# Substitutions in a minibinder for a plant cytochrome b5 domain protein

The target is a cytochrome b5 heme-binding domain-containing protein from land plants, and the binder is an 85-residue miniprotein.

Target sequence: MASIGDISAAQLSRYNGTNDALPILVAIRGKIYDVTSGKSFYGPGGSYAMFSGKDASRALAKMSTKQEDVVADLDGLTDKEIGVLDDWDRKFAAKYPVVGRVTDS

Starting binder: MKELKKKFENMSLEERYEMLKKLSEKLGEDSIRPELKGDKIYVKFSSGNEATFNKKEKSELFDVLLFVYFFNRSDEEEFKEFFLQ

A model of the two together, with the target as the first chain:
Amino acid sequence: MASIGDISAAQLSRYNGTNDALPILVAIRGKIYDVTSGKSFYGPGGSYAMFSGKDASRALAKMSTKQEDVVADLDGLTDKEIGVLDDWDRKFAAKYPVVGRVTDS
Amino acid sequence: MKELKKKFENMSLEERYEMLKKLSEKLGEDSIRPELKGDKIYVKFSSGNEATFNKKEKSELFDVLLFVYFFNRSDEEEFKEFFLQ
């Protein structure tokens, strides 16, 4: 997928897999990953559909699927939780293309 | 995937631990190391980071199991075979 550039969290929310004409996007530490190839997990009905169109940073750090954790805010996380997030970010970068950044995180 | 998650959530704490132990054996102990202590499962990741799950956090534990499996292996059918055996 070609780069989509810098977009707001509100604009990101459209890329949640509910529109087949759009890719499925997940933001991690401000970077937007195109996870369309993983739509069995990120598309509607998938185990990680709640992350699609959103910043998953806090949720990945905590290994949580709670809605209140699907946010960019990392305040109060331990060094170990940040390390978990960094591990996930490296693995996403190895598997999915970065296509942009979130402007208001 | 919903059916597998429901099946996992109906497992006892000990059965859930055994599933994570099988995953550790499949991927190697330096990828994931589960421990069952009392009424909690402790999980250490390759980075050295740890998470803890009590018996009520069964949904969260399945999501971790799936995260670890999916990230190390990309094949959804392989996961189903691993899980259902």
């Amino acid at each position: 997928m070609a780069s989509i550039g810098d977009i707001s969290a509100a604009q990101l929310s459209r890329y949640n897999g509910t529109n087949d004409a759009l890719p499925i996007l997940v933001a991690i530490r401000g970077k937007i990953y195109d996870v369309t190839s993983g739509k069995s997990f990120y598309g509607p009905g998938g185990s990680y559909a709640m992350f699609s169109g959103k910043d998953a940073s806090r949720a990945l750090a905590k290994m949580s699927t709670k809605q209140e954790d699907v946010v960019a805010d990392l305040d109060g996380l331990t060094d170990k939780e940040i390390g978990v997030l960094d591990d996930w970010d490296r693995k996403f970068a190895a598997k999915y293309p970065v296509v942009g950044r979130v402007t208001d995180s | 995937m919903k059916e597998l998650k429901k099946k996992f959530e109906n497992m006892s704490l000990e059965e859930r631990y055994e599933m994570l132990k099988k995953l550790s054996e499949k991927l190697g102990e330096d990828s994931i190391r589960p421990e069952l202590k009392g009424d909690k499962i402790y999980v250490k990741f390759s980075s050295g980071n740890e998470a803890t799950f009590n018996k009520k956090e069964k949904s969260e534990l399945f999501d971790v199991l799936l995260f670890v499996y999916f990230f190390n292996r990309s094949d959804e059918e392989e996961f189903k075979e691993f899980f259902l055996q």

The site spans helices and loops of the target. It includes the aromatic residues Phe41, Tyr48, Phe51 and Trp88 along with Met63, a loop running from Pro44 to Tyr48, and the charged residues Lys80, Glu81, Asp87, Lys91 and Lys95. The starting binder meets it with Phe45 from its second strand and Leu66, Phe67, Phe70 and Phe71 from its third helix.

Every structure and binding outcome here is computed, not measured. Each design is made from, and compared with, the best one so far, called the parent.

## Design 1: S47M

Binder Ser47, a loop residue with no steady target contact, becomes methionine. The design underperforms in silico. The model cannot place it reliably on the target, so contacts offer no explanation, though the longer side chain may be hard to accommodate.

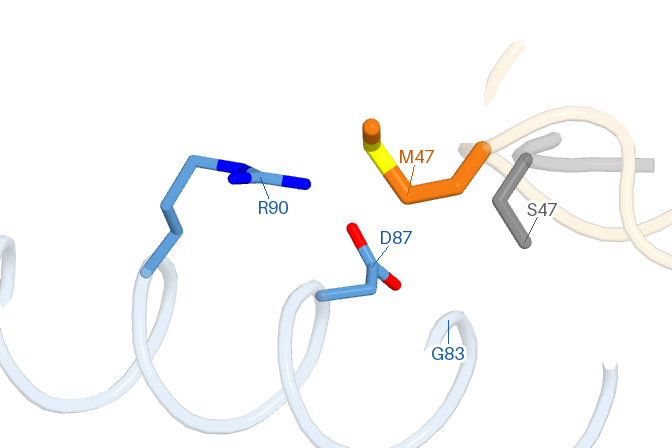
S47M is shown with the old side chain in gray, the new one in orange, and target Gly83, Asp87 and Arg90 in blue. Each close-up shows one of several predicted models, with close polar atoms joined by dashes; the text follows the consensus of the predictions, so the two can differ.

## Design 2: V64W

Tryptophan replaces Val64, which sits on the binder's third helix and only grazes target Met63. By the model, this design is less likely to bind, and its position on the target is uncertain. A bulky indole ring may not fit where valine does.

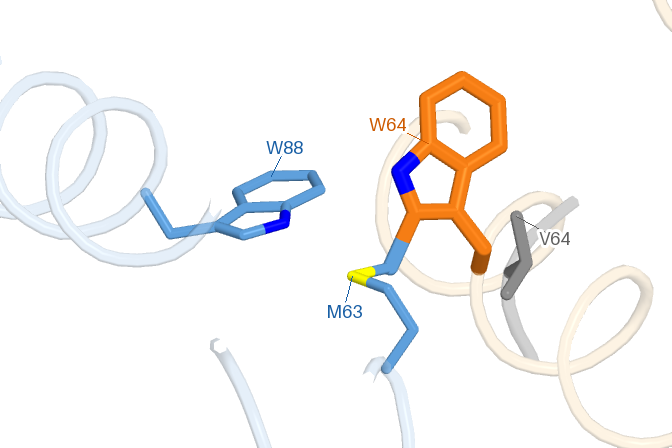
V64W is shown with target Met63 and Trp88.

## Design 3: F45D

Phe45, on the binder's second strand, rests against target Met63 and is changed to aspartate. The result underperforms the parent in silico, with no dependable binding arrangement. The likely cost is trading a hydrophobic contact for a charged group that prefers water.

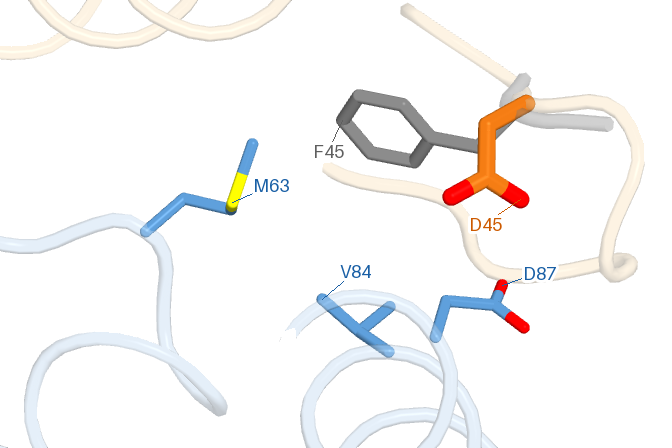
F45D is overlaid on the parent's pose, with target Met63, Val84 and Asp87.

## Design 4: F71Y

Binder Phe71, on the third helix, lies against target Trp88 and Lys91, and tyrosine adds a hydroxyl to its ring. Predicted binding is about the same, so the starting design remains the parent. Tyr71 keeps both contacts and also touches and hydrogen bonds to target Asp87. An exposed hydrogen bond competes with water, which may be why it adds little here.

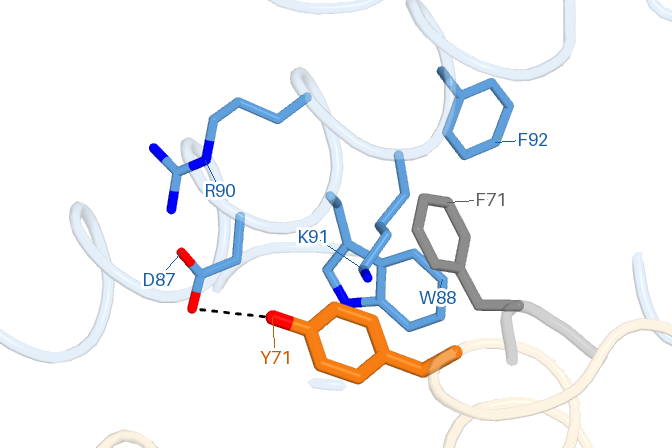
F71Y is shown with target Asp87, Trp88 and Lys91.

## Design 5: N49I/F67I/E76L

Of the binder residues replaced, Asn49 on the third strand has no steady contact, and Glu76 on the fourth helix brushes target Ser40. Binder Phe67 nestles among target Tyr48, Phe51, Leu60, Met63 and Trp88, and its backbone hydrogen bonds to that tyrosine.

The model rates the combination less likely to bind and gives no trustworthy pose. Short, branched isoleucine may fill the hydrophobic pocket poorly, but the three effects cannot be separated.

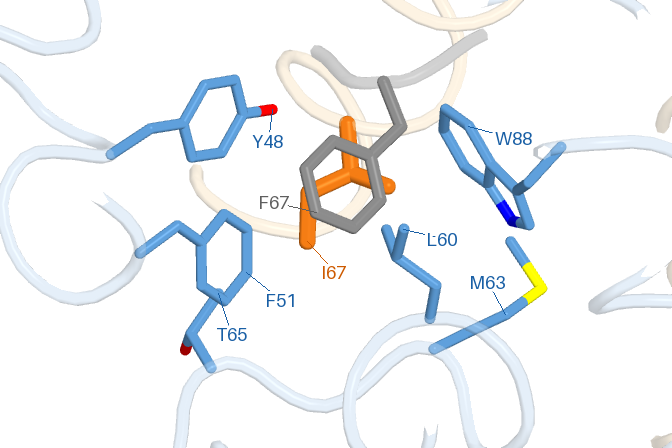
F67I is shown with target Tyr48, Phe51, Leu60, Met63 and Trp88.

## Design 6: N49V/F67M/F70M

Binder Asn49, which lacks a steady partner, becomes valine. Methionines replace two rings on the third helix: Phe67 in the hydrophobic pocket, and Phe70 against target Phe41. This design outperforms in silico and becomes the parent.

Val49 lightly touches target Lys62 and Glu81. Met67 keeps the backbone hydrogen bond and all the pocket contacts except target Leu60, while Met70 still meets target Phe41. Flexible methionine may adapt well to the pocket, although no single substitution can take the credit.

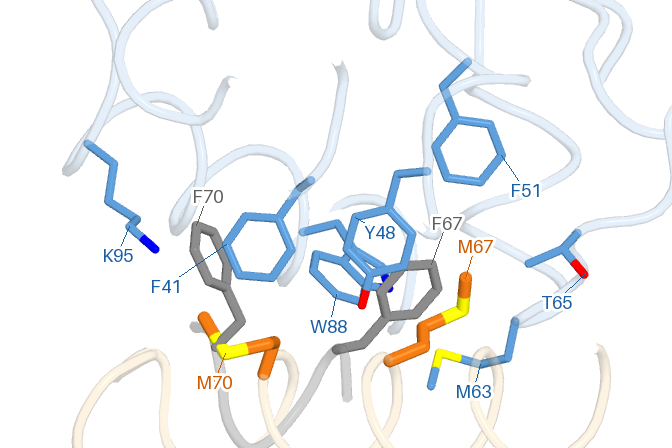
F67M and F70M are shown with target Phe41, Tyr48, Phe51, Met63 and Trp88.

## Design 7: S47N/S74P/E76A

In the new parent, binder Ser47 skims target Lys80 and Val84, and binder Ser74, in a loop, hydrogen bonds to target Lys91. Binder Glu76 hydrogen bonds to target Ser40 and leans on target Phe41.

With all three replaced, the design is far less likely to bind, by the model, and has no reliable pose. Neither proline nor alanine can make side-chain hydrogen bonds, which may contribute, as may the larger asparagine.

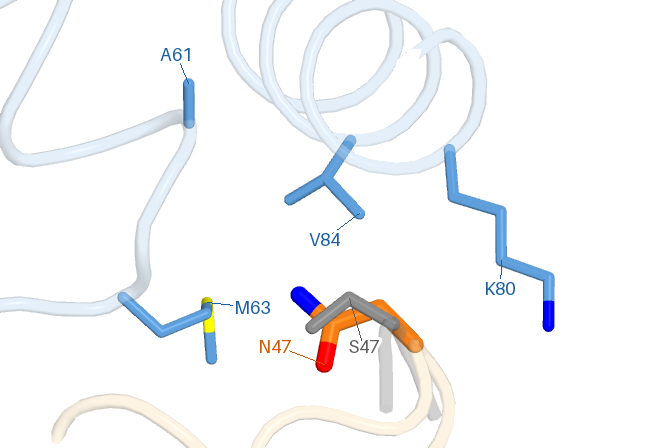
S47N is shown with target Met63, Lys80 and Val84.

## Design 8: M1Y/F71M/E76R

The binder's N-terminal Met1 grazes target Phe41, and its Glu76 contacts target Ser40 and Phe41. Its Phe71 now lies against target Met63, Val84, Asp87, Trp88 and Lys91, with a backbone hydrogen bond to the lysine.

The design underperforms by a wide margin in silico, and its placement is unresolved. Losing the ring at 71 or reversing the charge at 76 could be responsible, and the new tyrosine cannot be ruled out.

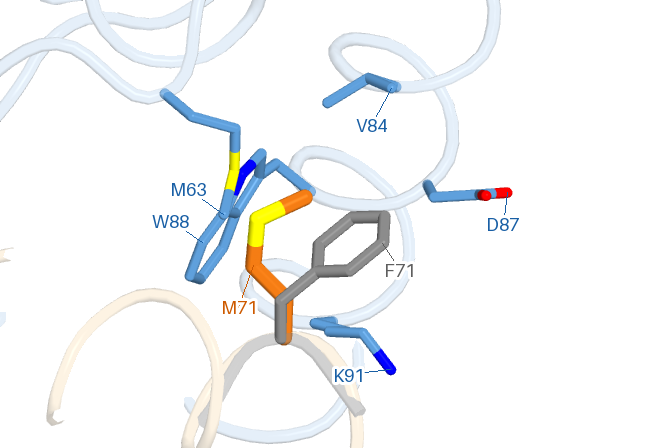
F71M is overlaid on the parent's pose, with target Met63, Val84, Asp87, Trp88 and Lys91.

## Design 9: K5G/F71L

Glycine replaces Lys5, on the binder's first helix, which just reaches target Ser47. Leucine replaces binder Phe71 on the target patch around Met63, Trp88 and Lys91. Binding is less likely, by the model, and no clear arrangement emerges. Glycine may destabilize the helix, or leucine may suit the patch poorly.

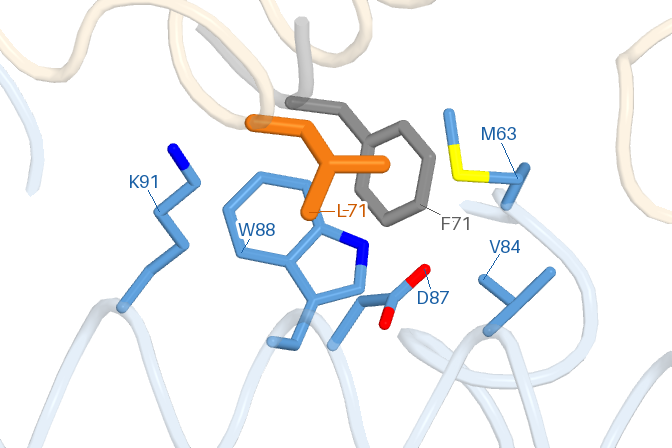
F71L is shown with target Met63, Val84, Asp87, Trp88 and Lys91.

## Design 10: D63S

Asp63, on the binder's third helix, touches and hydrogen bonds to target Ser47. With serine in its place, the design outperforms in silico and is the new parent. Binder Ser63 hydrogen bonds to the backbone of target Ser47. A small, neutral hydroxyl probably sits against this loop more easily than a carboxylate, which is costly to strip of water.

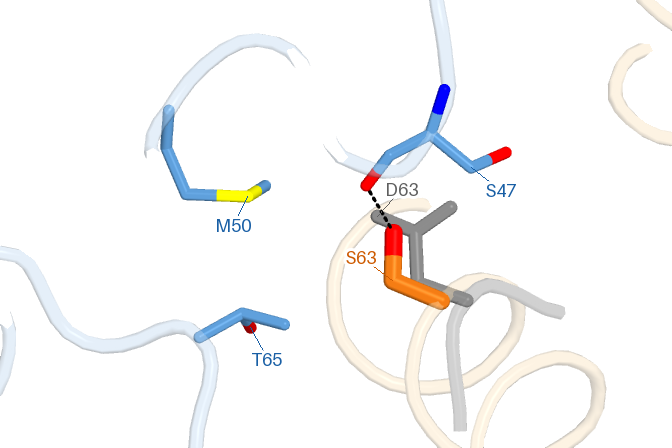
D63S is shown with target Ser47, Met50 and Thr65.

## Design 11: S47M

Methionine again replaces binder Ser47, which in this parent rests against target Lys80 and Glu81. The model finds the design far less likely to bind.

Met47 lies against target Gly83 and Val84 instead. Elsewhere, binder Val68 leaves target Met63, binder Phe71 leaves target Val84, and binder Ser74 loses its hydrogen bond to target Lys91. The longer side chain seems to make room for itself at the expense of the surrounding interface.

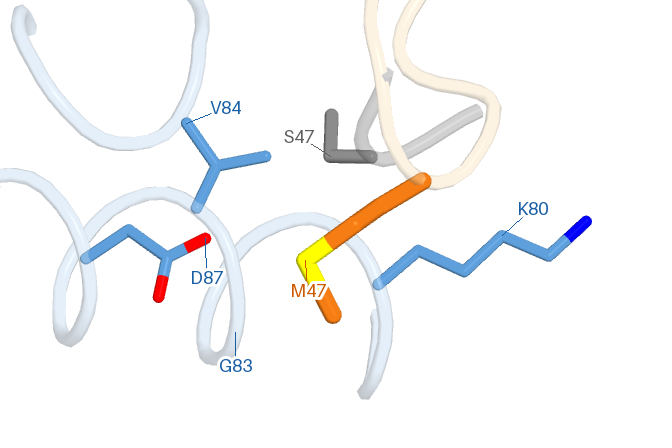
S47M is shown with the parent overlaid on the new pose, beside target Lys80, Gly83, Val84 and Asp87.

## Design 12: M70F/F71Y

Binder Met70, now only in glancing contact with target Phe41, Tyr48, Trp88, Lys91 and Lys95, returns to phenylalanine. Its neighbor Phe71, on the patch around target Trp88, becomes tyrosine. The pair strongly outperforms in silico, and both substitutions are carried forward.

Phe70 settles against target Phe41. Tyr71 retains the old ring's contacts and adds a hydrogen bond to target Asp87, although binder Ser74 loses its bond to target Lys91. Since F71Y alone is neutral in design 4, restored aromatic packing at 70 is a plausible cause, but that comparison involves a different parent.

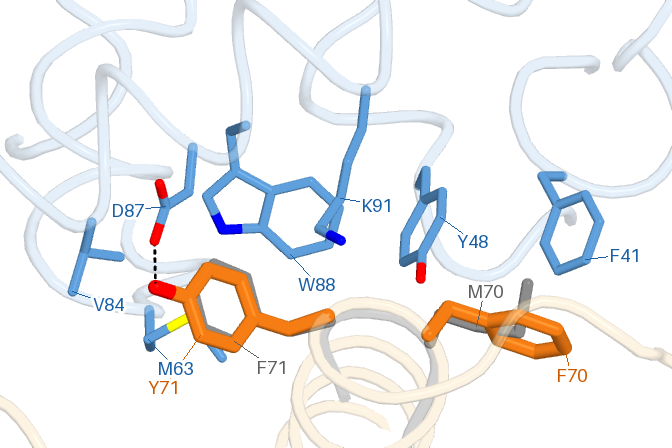
M70F and F71Y are shown with target Phe41, Tyr48, Asp87, Trp88 and Lys91.

## Design 13: Y71I

Binder Tyr71 contacts target Met63, Val84, Asp87, Trp88 and Lys91, hydrogen bonding to the aspartate and, through its backbone, to the lysine. Changing it to isoleucine makes binding more likely, by the model, and this design becomes the parent.

Ile71 touches only target Met63, Asp87 and Trp88 and makes neither hydrogen bond. New ones form elsewhere: binder Lys5 to the backbone of target Gly45, and both binder Ser74 and the backbone of binder Arg73 to target Lys91. The compact side chain may let the rest of the binder seat better, so a substitution is best judged across the whole interface.

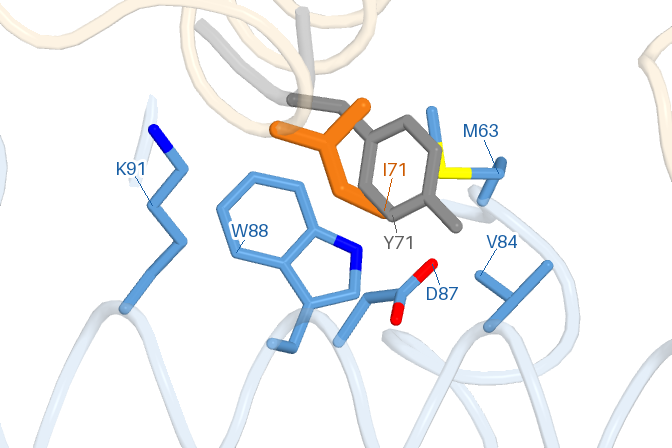
Y71I is shown with target Met63, Val84, Asp87, Trp88 and Lys91.

## Design 14: I71Y/R73Y

Tyrosines replace binder Ile71, which touches target Met63, Asp87 and Trp88, and binder Arg73, a loop residue whose backbone hydrogen bonds to target Lys91. In silico, the design underperforms heavily.

Tyr71 regains its hydrogen bonds and binder Val68 meets target Met63, but Tyr73 finds no steady partner. Binder Ser47, Met67 and Ser74 lose their links to target Glu81, Trp88 and Lys91, respectively. Undoing Y71I probably explains part of the drop, and a disturbed loop may add to it.

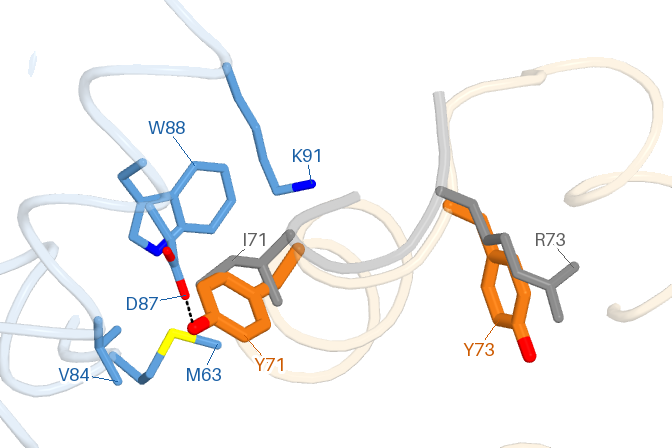
I71Y and R73Y are shown with target Met63, Asp87, Trp88 and Lys91.

## Design 15: S74P

Binder Ser74, the loop residue that hydrogen bonds to target Lys91, becomes proline. This alone leaves the design far less likely to bind, by the model.

Pro74 makes no lasting contact. Binder Arg73 loses its backbone bond to target Lys91, and binder Glu76 its salt bridge with target Lys95. New contacts from binder Val68 to target Met63 and from the binder's Ile71 backbone to target Lys91 do not compensate. Proline removes the hydroxyl and restricts the backbone, probably reshaping the loop, which may also contribute in design 7.

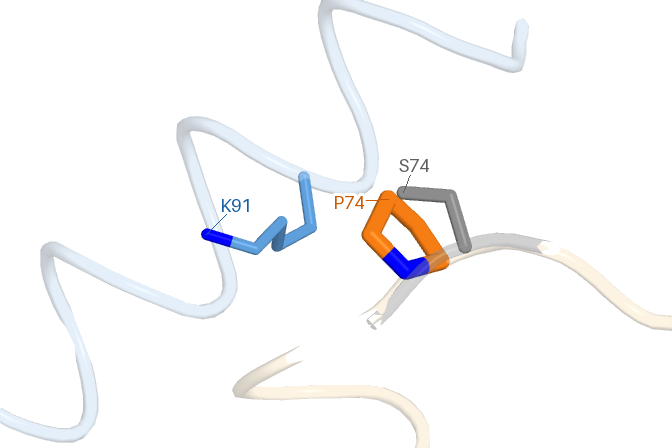
S74P is shown with target Lys91.

## Design 16: S47E

Glutamate replaces binder Ser47, which sits against target Lys80 and Glu81. The design greatly underperforms its parent in silico.

Glu47 only brushes target Lys80. Binder Lys2 and Met67 gain contacts with target Gly45 and Leu60, respectively, but binder Lys5 loses its hydrogen bond, and binder Ser63 and Ile71 lose their packing against target Ser47 and Met63. Repulsion from target Glu81 may matter, though size better fits all the substitutions tried here.

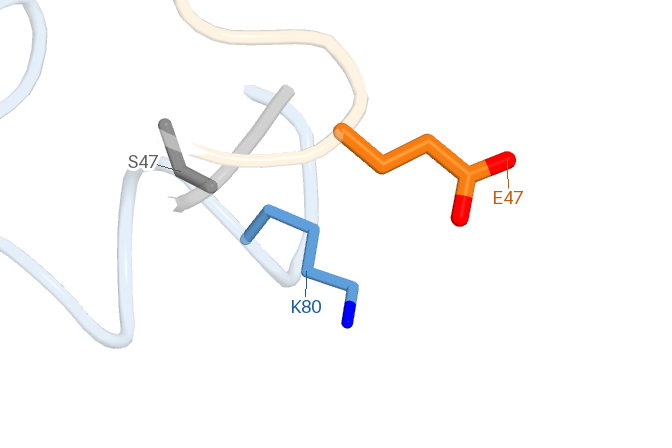
S47E is shown with the parent overlaid on the new pose, beside target Lys80.

## Design 17: S24A

Ser24, on the binder's second helix, has no steady contact with the target and becomes alanine. The model sees essentially no difference, and the parent is kept. Ala24 also lies off the interface, which probably explains the result.

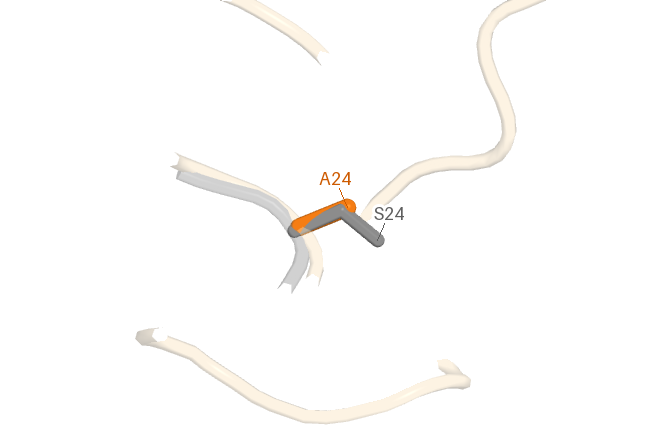
S24A is shown with no target residue close enough to draw.

## The best design and what the target favors

Design 13 is the best overall and is far more likely to bind than the start, by the model. It carries N49V/D63S/F67M/F71I, and its interface is predicted with confidence.

Final binder: MKELKKKFENMSLEERYEMLKKLSEKLGEDSIRPELKGDKIYVKFSSGVEATFNKKEKSELFSVLLMVYFINRSDEEEFKEFFLQ

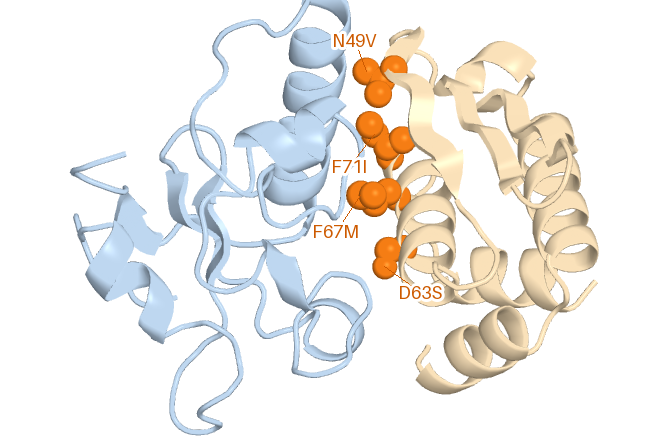
The final complex has the target in pale blue and the binder in pale orange, with side chains that differ from the start as orange spheres.

The predictions favor a hydrophobic center built on the binder's third helix. Binder Leu66 covers target Phe41 and Tyr48, and an aromatic ring at binder position 70 appears to suit target Phe41. Binder Met67 reaches target Tyr48, Phe51, Met63 and Trp88, though it is never tested alone. At binder position 71, compact isoleucine is preferred to tyrosine, while leucine and methionine appear only in combinations that underperform. From the binder's strands, Phe45 supplies a ring against target Met63, and Val49 meets target Glu81.

Around that center, the predictions favor small polar side chains: binder Ser47 against target Lys80 and Glu81, binder Ser63 at the backbone of target Ser47, and binder Ser74 at target Lys91. Binder Glu76 pairs with target Lys95, and binder Lys2 and Lys5 hydrogen bond to the target backbone at Pro44 and Gly45.

On the binder, the model argues against aspartate at 45, side chains larger than serine at 47, tryptophan at 64 and proline at 74. It tends to favor side chains that fit their own spot while leaving the surrounding contacts intact.